Interviewer: The target is 3-deoxy-D-manno-octulosonate 8-phosphate phosphatase KdsC, from Bacteroidota.

Target sequence: MASTYKELLADIDTFVFDVDGVFTDNRVQLYPGLDPVRTFHSRDAFAVQHAVKEGLRIIITTGGRSDGVRESFGRMRVSDYFDNVHDKSAKLDELIAAGLDPKRTAYMGDDLPDLRVMQRVALPCCPADAAPEIKAISRLISARPGGHGCVRDLLEQAMKVQGKWLTEGAHTW

Starting minibinder sequence: MNLQFRDKDSGQWRSLSAVDGRYYLDGEEISAAEAAEIKARYPDAIPGPLSPQEIAYYRRQGIDVITDDDLR

All structures and binding outcomes here are computed predictions, not measurements.

Do the binder edits Gly48→Val, Ile63→Leu and Asp64→Ile together reduce predicted affinity?

Designer: Yes, they reduce it sharply in the model, so the starting design remains the current lead. The binder's Asp64 sits in a strand that pairs with the backbone of target Arg139 and Ile141. It also forms a salt bridge with Arg139 and a hydrogen bond to the backbone of target Tyr5, which an isoleucine side chain cannot supply. In the binder's loops, Ile63 rests on target Ile141, and Gly48 grazes target Ala128 and Pro145. The variant cannot be placed reliably, and no single edit can be blamed.

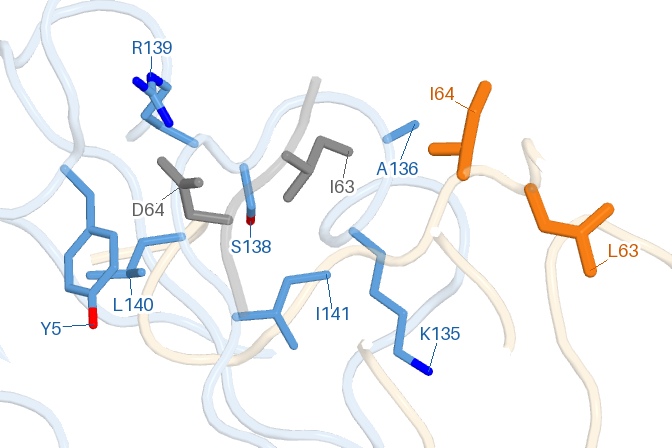
Asp64→Ile and Ile63→Leu overlaid on the earlier pose near target Tyr5, Arg139 and Ile141, with old side chains gray, new ones orange and target residues blue. Dashes in these pictures mark polar contacts in a single prediction; the text follows the consensus of the predictions, so the two can differ.

Interviewer: Is the design with Pro47→Glu, Pro49→Ala and Ile66→Arg predicted to bind more strongly than the current lead?

Designer: No, it is predicted to be far weaker, with no dependable binding position. The binder's strand residue Ile66 lies against target Tyr5, Leu140 and Asp153, a partly hydrophobic patch that may suit arginine poorly. Binder Pro47 rests on target Asp129, which could repel a glutamate, while binder Pro49 makes only glancing contact. Either new charge could contribute.

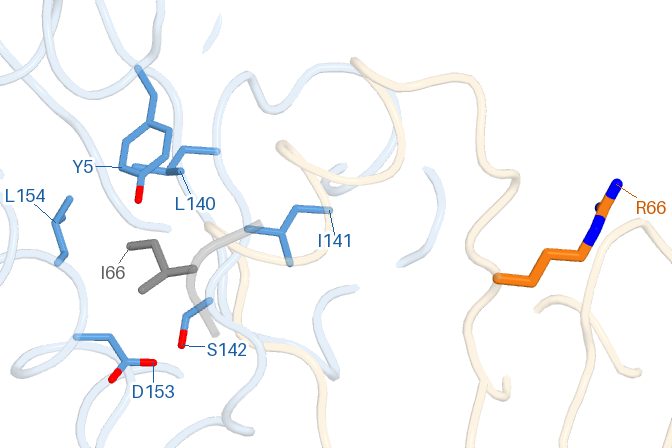
Ile66→Arg overlaid on the earlier pose near target Tyr5, Leu140 and Asp153.

Interviewer: If Leu50→Tyr is made, does modelled binding suffer?

Designer: Yes, it is predicted to suffer. The binder's loop residue Leu50 nestles against target Ala128 and Ala143, with a backbone hydrogen bond to the latter. Tyrosine keeps these contacts, reaches target Ile141, and hydrogen-bonds to target Lys135 and the Ala128 backbone. Despite further gains elsewhere, binder Asp64 and Ile66 each lose a contact with target Tyr5. Perhaps accommodating the ring shifts the strand.

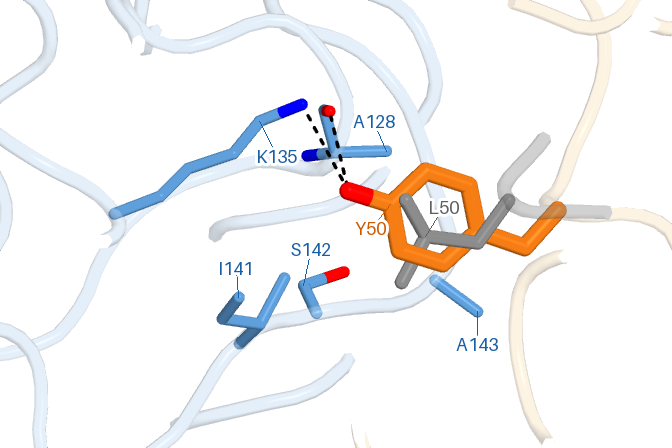
Leu50→Tyr with target Ala128, Lys135, Ile141 and Ala143.

Interviewer: Does Arg72→Lys retain, exceed or fall short of the current lead's predicted binding?

Designer: It retains it in the model. The binder's terminal residue only brushes target Lys160 with either side chain, and the positive charge is preserved. The edit is not carried forward.

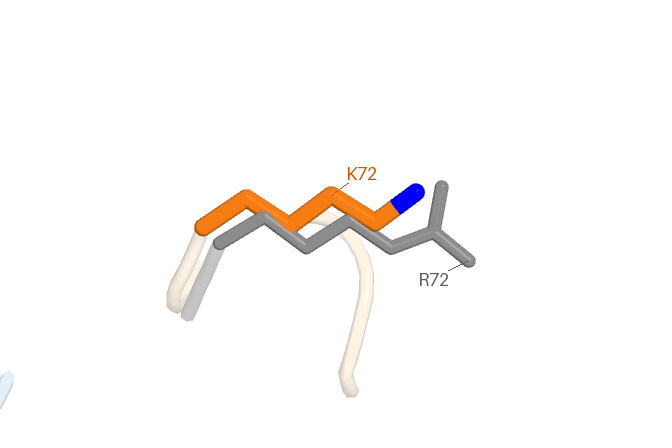
Arg72→Lys, with no target residue near enough to be drawn.

Interviewer: What do you anticipate from Ile63→Leu, Asp64→Glu and Asp70→Asn?

Designer: A decline in predicted binding. Binder Leu63 still meets target Ile141. Glu64 keeps the binder's strand pairing but loses the salt bridge to target Arg139 and the hydrogen bond to the backbone of target Tyr5, suggesting that length matters as well as charge. Binder position 70 also loses its hydrogen bond to Tyr5, and binder Val65 and Ile66 lose some packing. The edits' separate effects are unresolved.

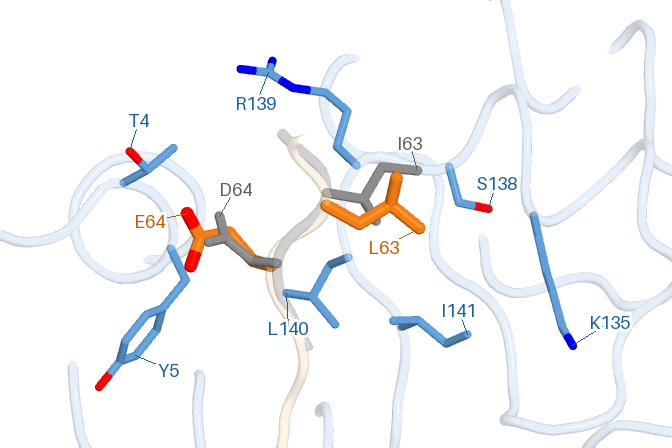
Asp64→Glu and Ile63→Leu with target Thr4, Tyr5, Arg139 and Ile141.

Interviewer: Is Leu50→Phe expected to enhance or reduce affinity?

Designer: It is expected to reduce it. Like tyrosine, phenylalanine keeps leucine's contacts and adds target Ile141, while binder Asp64 loses its hydrogen bond to target Tyr5. Since both rings fare worse, aromatic bulk seems a likelier cause than tyrosine's hydroxyl.

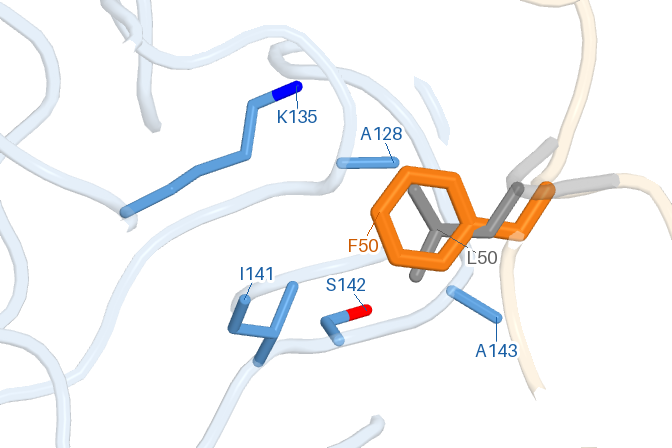
Leu50→Phe with target Ala128, Ile141 and Ala143.

Interviewer: Does Val65→Trp reduce the binder's computed affinity?

Designer: Yes, the computed drop is large. Val65 lies within the binder's pairing strand, against target Ala143. The variant has no trustworthy placement, but I infer that tryptophan is too large for a spot where the two backbones must stay close.

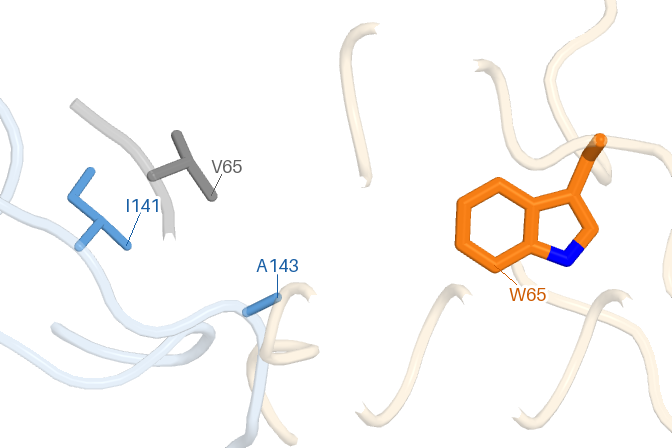
Val65→Trp overlaid on the earlier pose near target Ile141 and Ala143.

Interviewer: Is the design with Asn2→Ser, Gly48→Ala and Pro49→Asn a stronger predicted binder than the current lead?

Designer: Yes, it is predicted to be stronger, and it becomes the current lead with all three edits. In the binder's loop, Asn49 settles against target Ala143, which proline only skims. Binder Ala48, like glycine, hardly meets the target, and position 2 makes no lasting contact either way. A closer-fitting loop is a plausible reason, though no edit can take the credit alone.

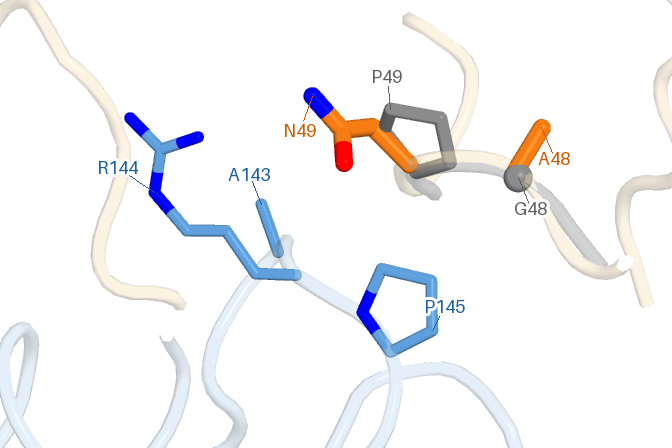
Pro49→Asn and Gly48→Ala with target Ala143, Arg144 and Pro145.

Interviewer: If Tyr58→Arg is made, does predicted binding suffer?

Designer: Yes, it suffers badly in the model, leaving no reliable bound arrangement. In the current lead, Tyr58 extends from a helix to lie against target Lys135 and Ile141, and hydrogen-bonds to that lysine. Arginine removes the ring and would probably bring like charges together.

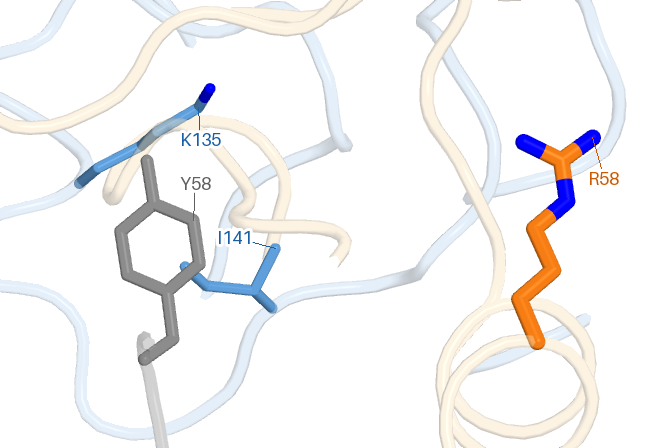
Tyr58→Arg overlaid on the earlier pose near target Lys135 and Ile141.

Interviewer: Does the design with Leu50→Ala, Asp64→Leu and Leu71→Arg match, exceed or fall short of the current lead?

Designer: Its predicted binding falls far short, and its placement is uncertain. Alanine offers less surface to target Ala128 and Ala143, and leucine cannot form the salt bridge with target Arg139. The remaining edit replaces binder Leu71, which lies against target Glu156 and Gln157. With several regions changing together, the cause cannot be isolated.

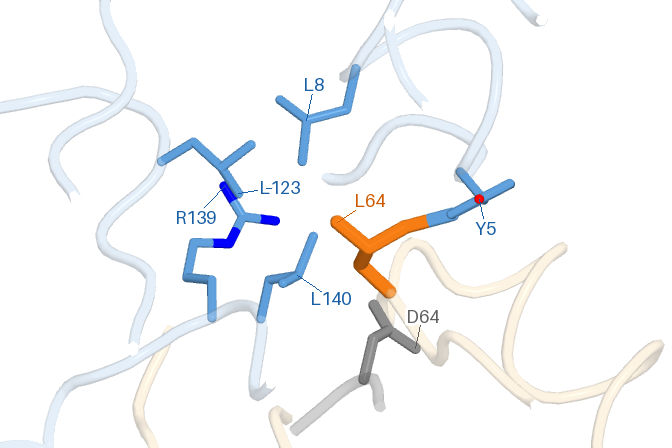
Asp64→Leu with target Tyr5, Arg139 and Leu140.

Interviewer: What outcome do you anticipate for Met1→Arg, Leu50→Pro and Asp70→Ser?

Designer: A steep decline in predicted binding, with no convincing complex. Proline lacks an amide hydrogen and restricts the backbone, so it may break binder Leu50's backbone bond with target Ala143. Serine may be too short to keep binder Asp70's hydrogen bond to target Tyr5. Binder Met1 has no stable target contact to lose.

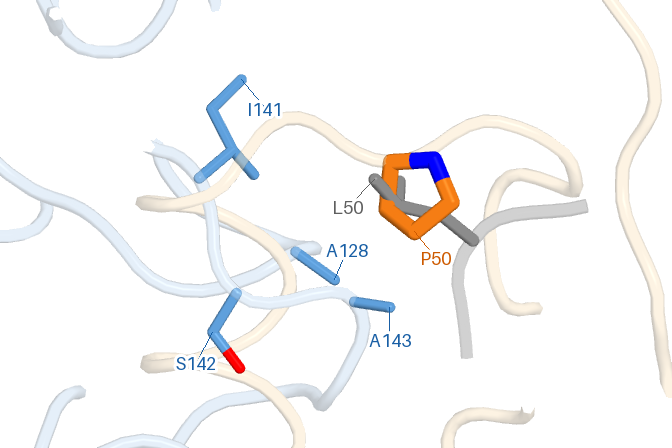
Leu50→Pro overlaid on the earlier pose near target Ala128 and Ala143.

Interviewer: Is Tyr58→Leu expected to be affinity-enhancing or affinity-reducing?

Designer: It is expected to be strongly reducing, and the model cannot settle on a bound position. Leucine is hydrophobic but lacks the ring and hydroxyl that tyrosine presents to target Lys135 and Ile141. Since arginine also fares badly, charge repulsion alone cannot explain this position, and tyrosine's shape and reach probably matter.

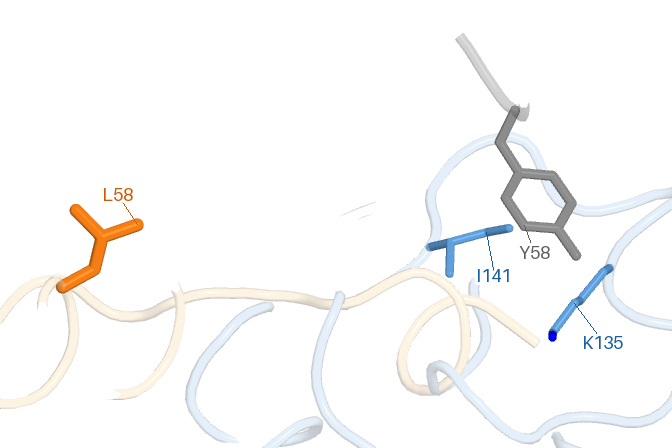
Tyr58→Leu overlaid on the earlier pose near target Lys135 and Ile141.

Interviewer: Does Ala48→His reduce predicted affinity?

Designer: No, the prediction stays about the same. Both side chains only graze target Ala128 and Pro145, so this binder position appears to have room to spare. The current lead keeps alanine.

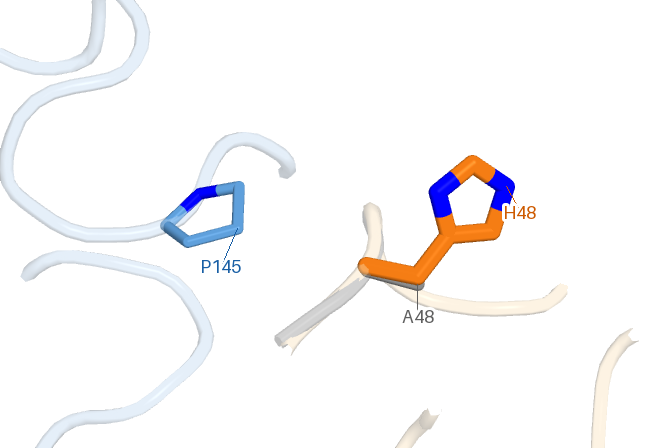
Ala48→His with target Pro145.

Interviewer: Is the design with Ala48→Arg, Thr67→Asn and Asp68→Val a stronger modelled binder than the current lead?

Designer: No, it is modelled as far weaker, with no credible placement. Valine cannot keep binder Asp68's salt bridge with target Arg144, whereas binder Ala48 and Thr67 have little contact to lose. The bridge is one candidate, but the new side chains could also disturb the binder's loops.

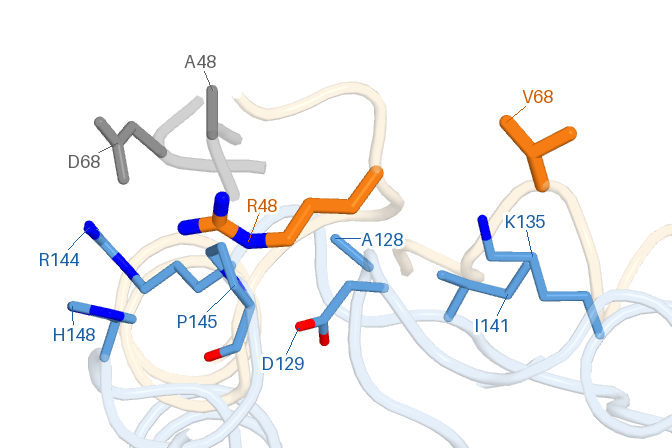
Ala48→Arg and Asp68→Val overlaid on the earlier pose near target Asp129, Arg144 and Pro145.

Interviewer: If Leu71→Arg is made alone, does predicted binding suffer?

Designer: No, predicted binding actually improves, and this design becomes the current lead. Leucine lies against target Glu156 and Gln157, with a backbone hydrogen bond to target Lys160. Arginine instead forms a salt bridge with target Asp153 and rests against target Arg144 despite their like charges. Binder Asp68 loses its bridge to Arg144, but binder Asp70 gains one with target Lys6, and binder Ile66 reaches Gln157. The new contacts seem to outweigh the losses. This edit also appears in the poor design with Leu50→Ala and Asp64→Leu, showing how a combination can hide a useful change.

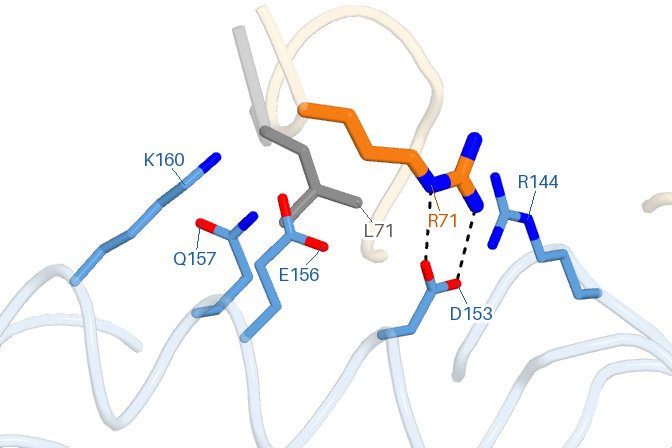
Leu71→Arg with target Arg144, Asp153, Glu156 and Gln157.

Interviewer: Does the design with Glu54→Asp, Val65→Leu and Ile66→Gly retain, exceed or fall short of the current lead's computed binding?

Designer: It is computed to fall far short, with no well-defined complex. Glycine removes the side chain that binder Ile66 sets against target Tyr5, Leu140, Asp153 and Gln157, and may loosen the strand. Leucine could crowd binder Val65's spot on target Ile141 and Ala143. Glu54, in the binder's helix, only brushes target Lys135, so I suspect the strand edits.

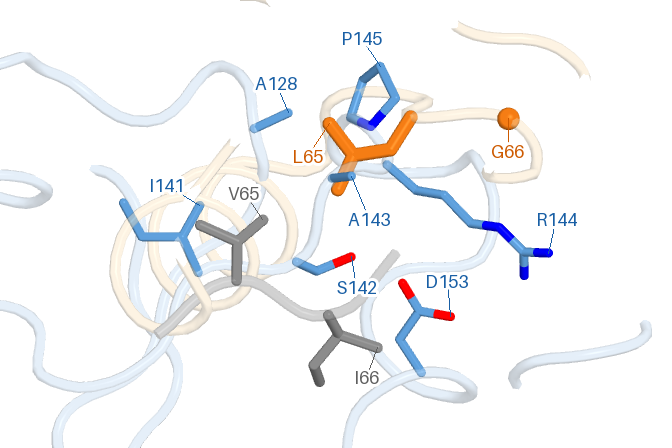
Ile66→Gly and Val65→Leu overlaid on the earlier pose near target Ile141, Ala143 and Asp153.

Interviewer: What do you anticipate from Tyr24→Trp, Ala48→Gly and Arg71→Asn?

Designer: Essentially no change in predicted binding, so the current lead stands. Binder Asn71 trades the salt bridge for hydrogen bonds to target Asp153 and Gln157, and binder Asp68 regains its bridge to target Arg144. Binder Pro47 and Asn49 lose some packing, while position 48 stays peripheral and position 24 has no lasting contact. The gains and losses may cancel.

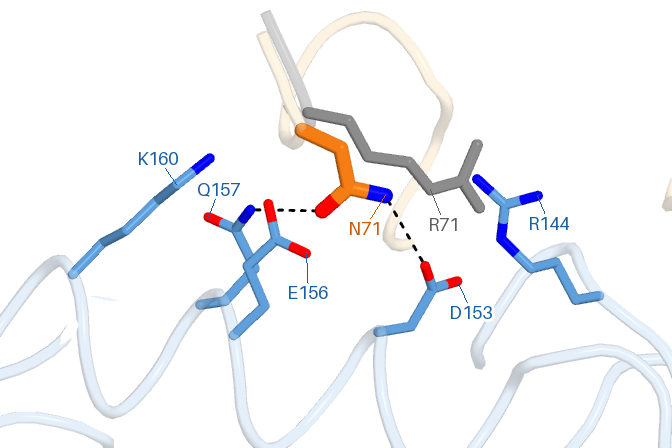
Arg71→Asn with target Arg144, Asp153 and Gln157.

Interviewer: Which design is best overall?

Designer: The one carrying Asn2→Ser, Gly48→Ala, Pro49→Asn and Leu71→Arg. It is predicted to bind better than the start, and its interface is modelled with confidence.

Final sequence: MSLQFRDKDSGQWRSLSAVDGRYYLDGEEISAAEAAEIKARYPDAIPANLSPQEIAYYRRQGIDVITDDDRR

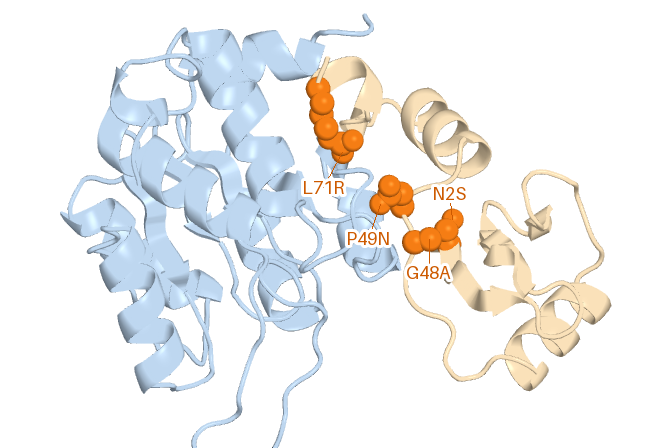
The whole final complex, with the target pale blue, the binder pale orange and side chains that differ from the start as orange spheres.

Interviewer: What does this target want from a binder?

Designer: The predictions favor a strand that pairs with the backbone of target Arg139, Ile141 and Ala143. On that binder strand, they favor a short acidic Asp64 for Arg139, a compact Val65, and a hydrophobic Ile66 against target Tyr5 and Leu140. Alongside it, they favor the binder's aliphatic Leu50 on target Ala128 and Ala143, and its aromatic Tyr58 on target Lys135 and Ile141.

In the binder's tail, they favor Asp70 near target Tyr5 and Lys6, and a partner for target Asp153 at position 71, either arginine or possibly asparagine. Binder positions 48 and 72 tolerate some variation.

They argue against aromatic rings at binder position 50, tryptophan at 65, and arginine or leucine at 58. Replacing binder Asp64 or Ile66 also looks risky, though that evidence comes only from combined edits.